The binder covers a patch of an archaeal HTH arsR-type domain-containing protein that runs from a helical face across neighbouring strands and loops. Several positively charged arginines lie among the small, polar and hydrophobic residues of this surface.

Target sequence: MSEKETKNNEELYQIHADLCQMLSNPTRLKILEKLKDEEKTVSELVSEIGVRQANLSQHLAELRKRNLVKNRREGANIYYSVAHPKIVKACNLIREVVFEQLSENQKLIENR

Starting minibinder, 89 residues: NELSEEEKEEIFMDIHDEVYPRIIKAKEERIEEREEEAGEEIDASEEMKELNKKMGVIFEEGEKEFIANGGRGEEELKERLLEELEALV

Folding the sequences together gives this model.
Amino acid sequence: MSEKETKNNEELYQIHADLCQMLSNPTRLKILEKLKDEEKTVSELVSEIGVRQANLSQHLAELRKRNLVKNRREGANIYYSVAHPKIVKACNLIREVVFEQLSENQKLIENR
Amino acid sequence: NELSEEEKEEIFMDIHDEVYPRIIKAKEERIEEREEEAGEEIDASEEMKELNKKMGVIFEEGEKEFIANGGRGEEELKERLLEELEALV
């Protein structure tokens, strides 16, 4: 493996890790889940997620800066959407693992 | 040298992302102060809705002006937006 290929591979892992770090936040995961099928305003997301609006807005700004969400202006309103649908798919797969683990624990409790 | 309309919109959205959460935080802090004085939670949902509506108009007008002037004066625009928006708090 050439030095250039080894350096590029290490940069790719670092970029991948940075992306995962961006997703290691419950509010950010909720944002992506709520945006999976349709765009929404900040007010709609606040209503559905139930965190302080300033906190949500800061997460949206950070997610936009990293190109994980995008927005569009329509008059005085701004609508947010997922920039890369594959991110939602990846988060859904991880959530499925969480549900499977919880389901196994529930079956163990019920069989006692 | 000359920014596309899309590039000017992106720069403005960077300004929006810096300013909008700051104003919302200031408003939420004012509401918390009122809750402490009243000793109970205050339903500020209509007040926040009205704030967002007014902020949206200010941002929309600011973006139109920024685009029309070629995307110049980013810092002056940010300072003007802060003055206008902080007056709503």

The binder's first helix makes most of the contacts, including those with target Arg52, Gln53 and Arg64, while its second helix reaches target Gln53, Arg73 and Gly75. All structures here are computed models, and every binding outcome is predicted from them rather than measured. Each step changes one binder residue in the current lead, the best design so far.

Is the effect of Asn52→Ile on affinity positive, negative, or null?

Result: Negative, by prediction, so Asn stays. This second-helix residue hydrogen-bonds to target Gln53, whereas Ile only grazes Gln53 and Ser43. A hydrophobic side chain may suit these polar neighbours poorly, even though binder Glu28 gains a salt bridge to target Arg52.

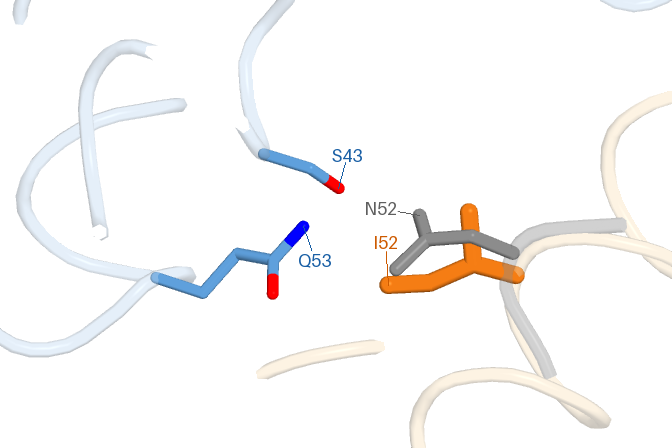
Asn52→Ile, with the old side chain in gray, the new one in orange, and target Ser43 and Gln53 in blue. Each close-up shows one of several predicted models, with close polar atoms joined by dashes; the discussion ignores those that don't recur across predictions.

Would Gly56→Gln be a step backward for this binder?

Result: Yes, predicted binding worsens, and Gly remains. Gln reaches from the second helix to rest against target Ala76, but binder Glu60 loses contact with target Gly75. The added bulk may disturb the fit against this loop.

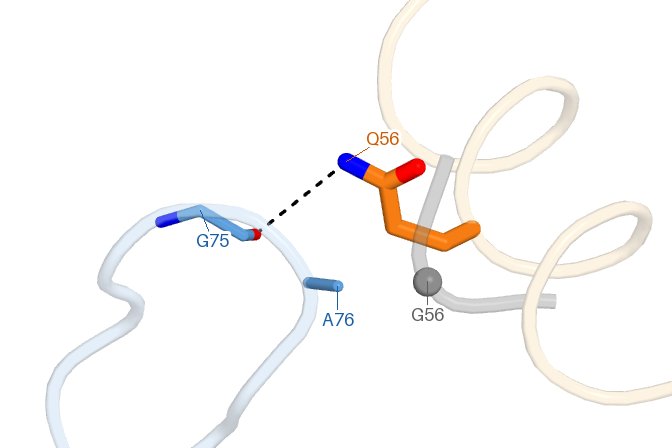
Gly56→Gln beside target Gly75 and Ala76.

Put plainly, does Met13→Phe help or harm binding?

Result: Neither, really, in the model, so Met stays. On the first helix, Met lies against target Arg64, Asn71 and Ile78. Phe keeps the latter two contacts, which apparently suffices in this design.

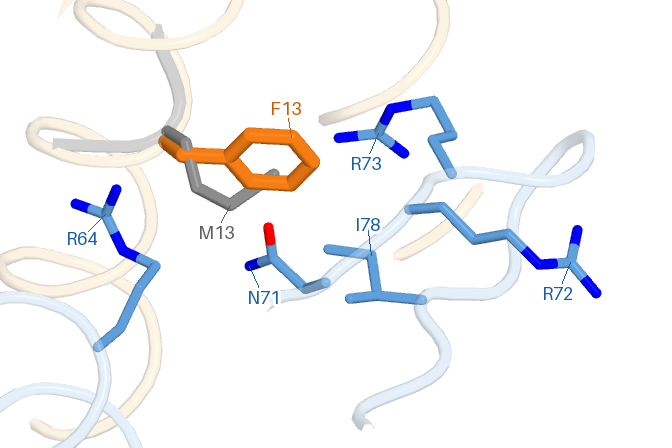
Met13→Phe near target Arg64, Asn71 and Ile78.

Would you expect Phe59→Lys to destabilise the complex?

Result: No, predicted stability stays about the same, and Phe is retained. Phe, on the second helix, only brushes target Arg73, while Lys settles against target Ile78. Binder Tyr20, however, loses its hydrogen bond to target Gln53 and its contact with Ser57, perhaps cancelling the gain.

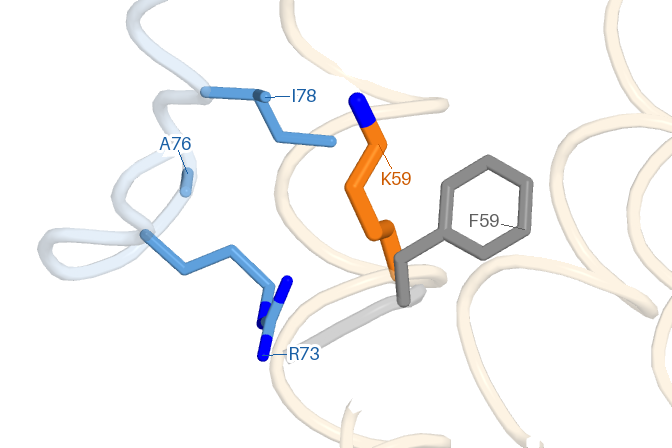
Phe59→Lys with target Arg73, Ala76 and Ile78.

Does Met13→Leu have a positive, negative, or null effect on affinity?

Result: The predicted effect is negative, so Leu is dropped. It keeps contact with target Asn71 but loses Arg64 and Ile78. The shorter, branched side chain probably cannot span the surface that Met covers.

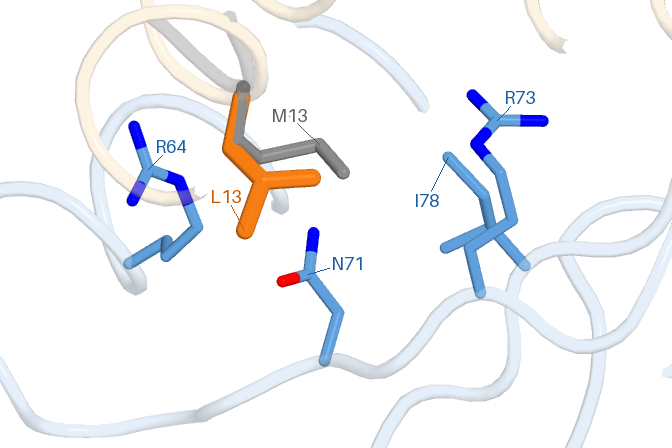
Met13→Leu among target Arg64, Asn71, Arg73 and Ile78.

Would Glu63→His set this binder back?

Result: No, it is a predicted step forward, and His63 joins the current lead. This second-helix position gives up a salt bridge to target Arg73 but still lies against it. Meanwhile, binder Glu9 forms its own salt bridge to that arginine, and binder Phe12 comes into contact with it. A ring may suit arginine's flat guanidinium group while leaving its charge available to another partner.

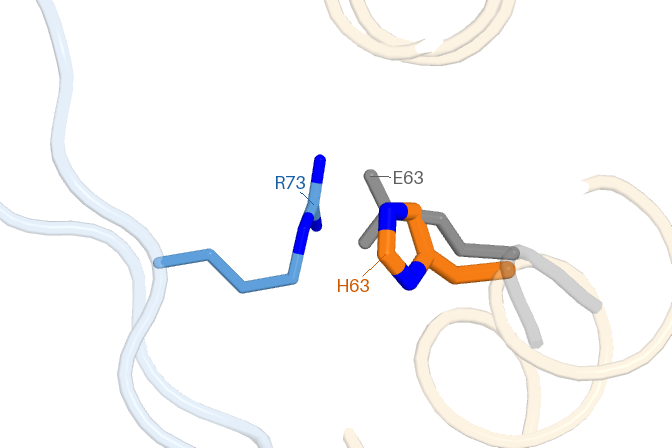
Glu63→His beside target Arg73.

With His63 in place, does Met13→Phe help or harm binding?

Result: It harms predicted binding, so Met stays. Phe keeps target Arg64, Asn71 and Ile78 and adds Arg72 and Arg73, so lost contacts are not the explanation. The previously neutral change may now crowd the new arrangement around target Arg73.

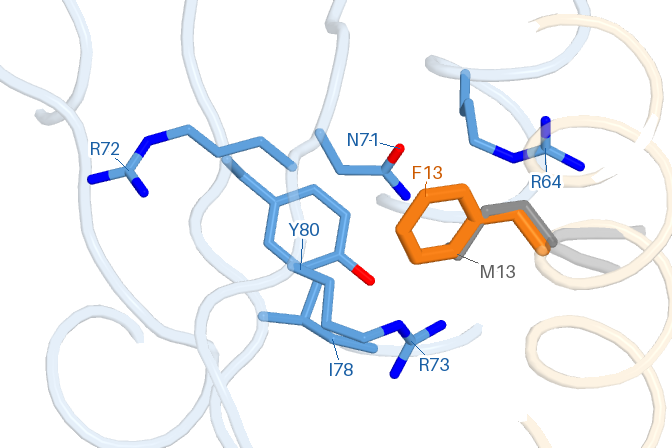
Met13→Phe with target Arg64, Asn71, Arg72, Arg73 and Ile78.

Is His63→Phe likely to destabilise the complex?

Result: No, modelled stability is much the same, and His remains. Both rings rest against target Arg73, suggesting that a flat face matters more here than histidine's ability to form hydrogen bonds.

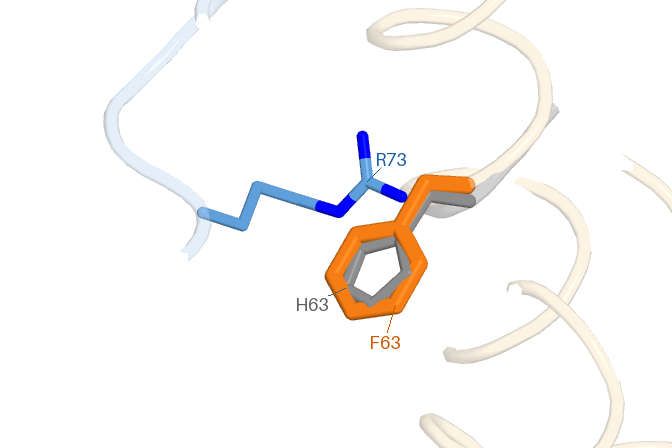
His63→Phe next to target Arg73.

Is the effect of Asn52→Asp on affinity positive, negative, or null?

Result: Positive, by prediction, and Asp52 is carried forward. The hydrogen bond to target Gln53 disappears, leaving only faint contact with Gln53 and Ser43, so direct contacts do not explain the gain. The negative charge may complement this arginine-rich surface from a distance.

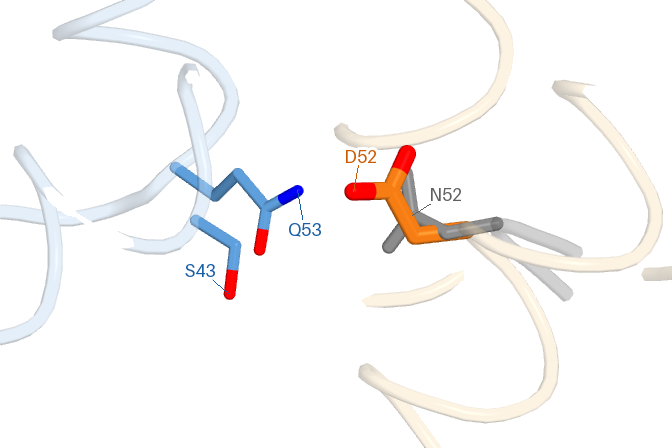
Asn52→Asp near target Ser43 and Gln53.

Would Met48→Leu be a step backward?

Result: No, the prediction is more like standing still, and Met is kept. At this second-helix position, either side chain merely skims target Gln53. Binder Asp14 gains a salt bridge to target Lys65, without evident benefit.

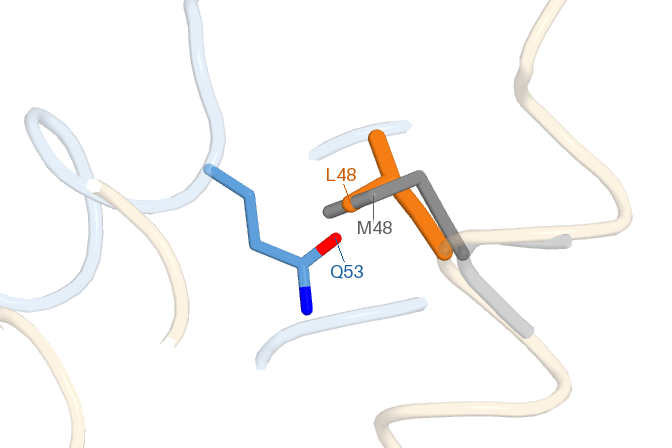
Met48→Leu beside target Gln53.

In plain terms, does Asp52→Pro help or harm binding?

Result: It harms binding in the model, so Asp stays. Contact with target Ser43 and Gln53 remains faint, and binder Glu28 gains a salt bridge to target Arg52. The likelier cost is that Pro removes a charge and, lacking a backbone amide hydrogen, may distort the second helix.

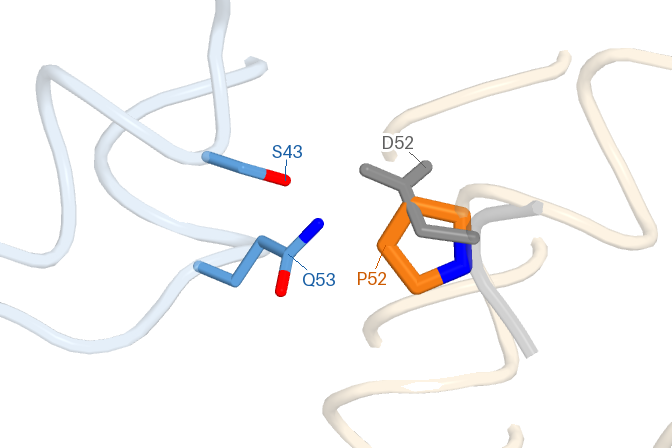
Asp52→Pro with target Ser43 and Gln53.

Would you expect Glu60→Gln to make the complex less stable?

Result: No, computed stability holds about level, and Glu remains. Both side chains extend from the second helix onto target Gly75 and Ala76, so shape seems to count more than charge. Binder Glu32 also moves against target Arg52.

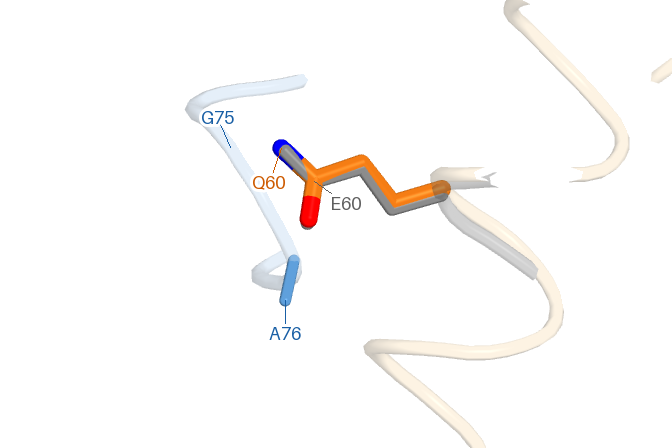
Glu60→Gln beside target Gly75 and Ala76.

Is Pro21→Asn positive, negative, or null for affinity?

Result: Null, as modelled, so Pro stays in the first helix. Pro rests against target Ser57 and Gln58, whereas Asn hydrogen-bonds to both, and binder Asp14 gains a salt bridge to target Lys65. These new bonds may do little more than replace bonds to water.

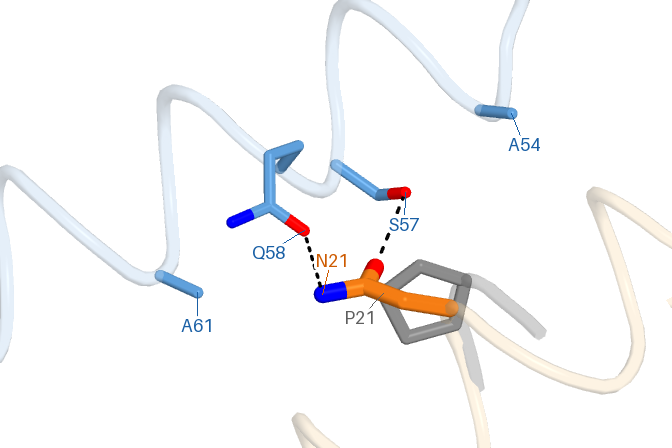
Pro21→Asn near target Ala54, Ser57, Gln58 and Ala61.

Would the binder lose ground with Asp14→Lys?

Result: No, predicted binding stands roughly still, and Asp is retained. Reversing this first-helix charge removes a salt bridge to target Arg64, while binder Tyr20 gains contact with target Val42. Binder Glu10 and Asp17 also pair with that arginine, which may make the bridge dispensable.

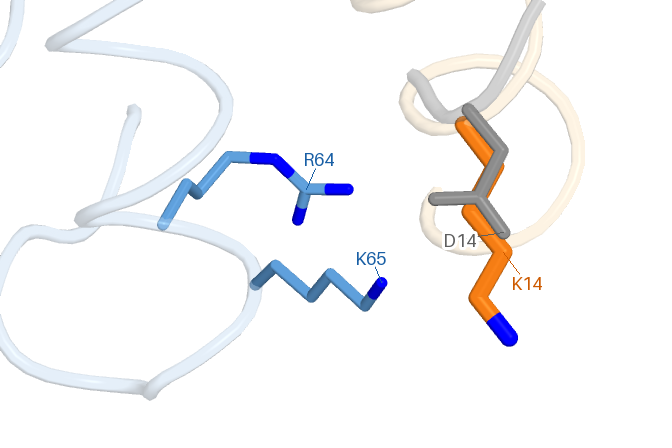
Asp14→Lys with target Arg64 and Lys65.

Simply put, does Glu9→Gln help or harm binding?

Result: It harms predicted binding, and Glu stays in the first helix. Gln loses the salt bridge to target Arg73 and only grazes target Asn71, and binder Phe12 also slips away from Arg73. Since Gln and Glu are similar in size, the missing charge is the likely cause.

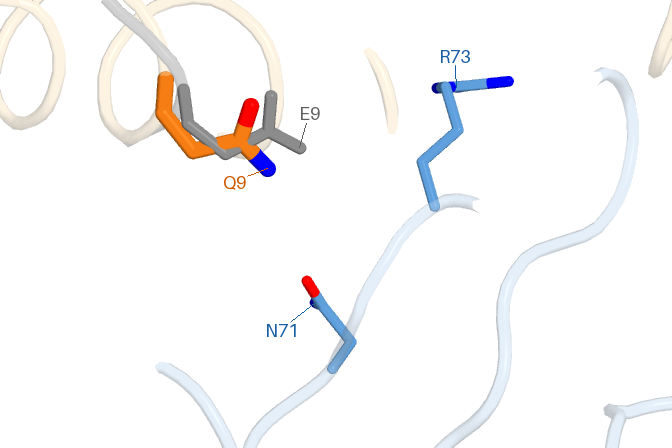
Glu9→Gln near target Asn71 and Arg73.

Would you expect Glu28→Asp to destabilise the complex?

Result: Yes, the complex is predicted to be far less stable, so Glu is kept. From the first helix, Glu lies against target Arg52 and hydrogen-bonds to the backbone of Gln53 and Ala54. Asp has the same charge but is one carbon shorter, and apparently cannot reach. Elsewhere, binder Phe12, Met13 and Glu60 lose their packing against target Arg73, Arg64 and Ala76 respectively, although Met13 gains a backbone hydrogen bond to Arg64.

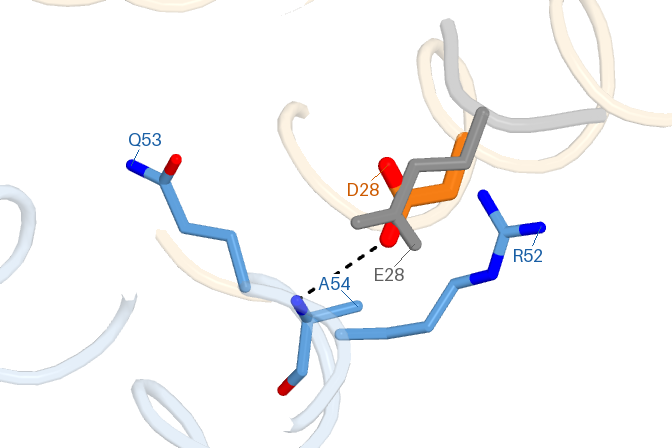
Glu28→Asp beside target Arg52, Gln53 and Ala54.

Is the effect of Val57→Ala on affinity positive, negative, or null?

Result: Null, by prediction, and Val remains. Either residue at this second-helix position scarcely reaches target Ala76, so trimming the side chain probably removes little from the interface.

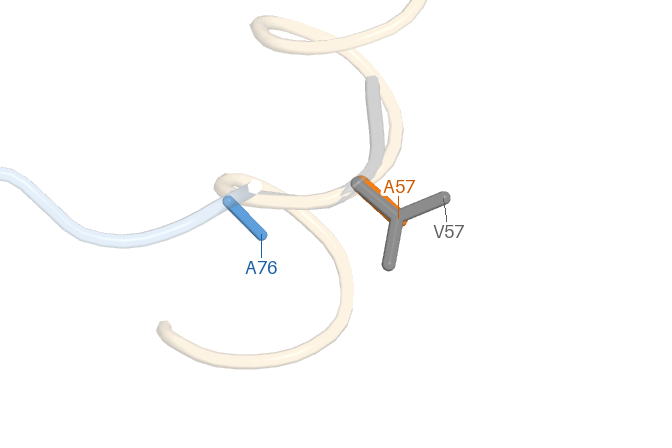
Val57→Ala near target Ala76.

The best design overall carries Glu63→His and Asn52→Asp. It is predicted to bind far better than the starting design, and its interface is modelled with confidence.

Final sequence: NELSEEEKEEIFMDIHDEVYPRIIKAKEERIEEREEEAGEEIDASEEMKELDKKMGVIFEEGHKEFIANGGRGEEELKERLLEELEALV

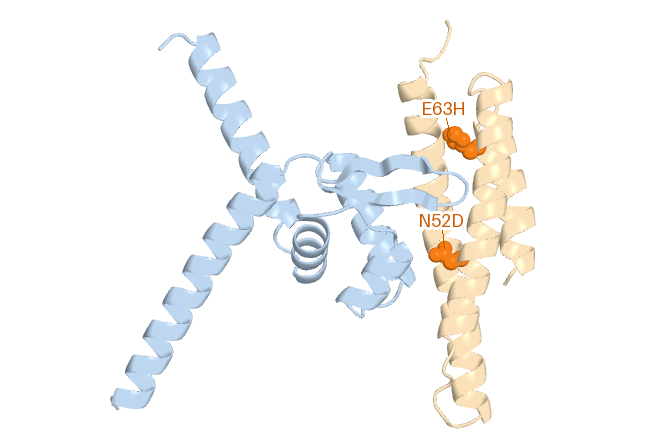
The final complex, with the target in pale blue, the binder in pale orange, and the side chains of binder Asp52 and His63 as orange spheres.

What does this target want from a binder?

The predictions favor a first helix that lays acidic side chains along the target's arginines: Glu9 at Arg73, Glu10 and Asp17 at Arg64, and Glu32 at Arg52. They particularly favor the reach of binder Glu28 to the backbone of target Gln53 and Ala54, and they prefer a flexible Met13 spanning target Arg64, Asn71 and Ile78. Binder Phe12, His16, Tyr20 and Ile24 fill out this face, although they, like Glu10, Asp17 and Glu32, are untested.

On the binder's second helix, the predictions favor a ring at 63 against target Arg73, a small acidic residue at 52, and Gly over Gln at 56. Binder positions 14, 21, 48, 57, 59 and 60 tolerate the changes tried without gaining from them. The models argue against shortening Glu28, neutralising Glu9, placing Ile or Pro at 52, and replacing Met13 with Leu or, once His63 is present, with Phe.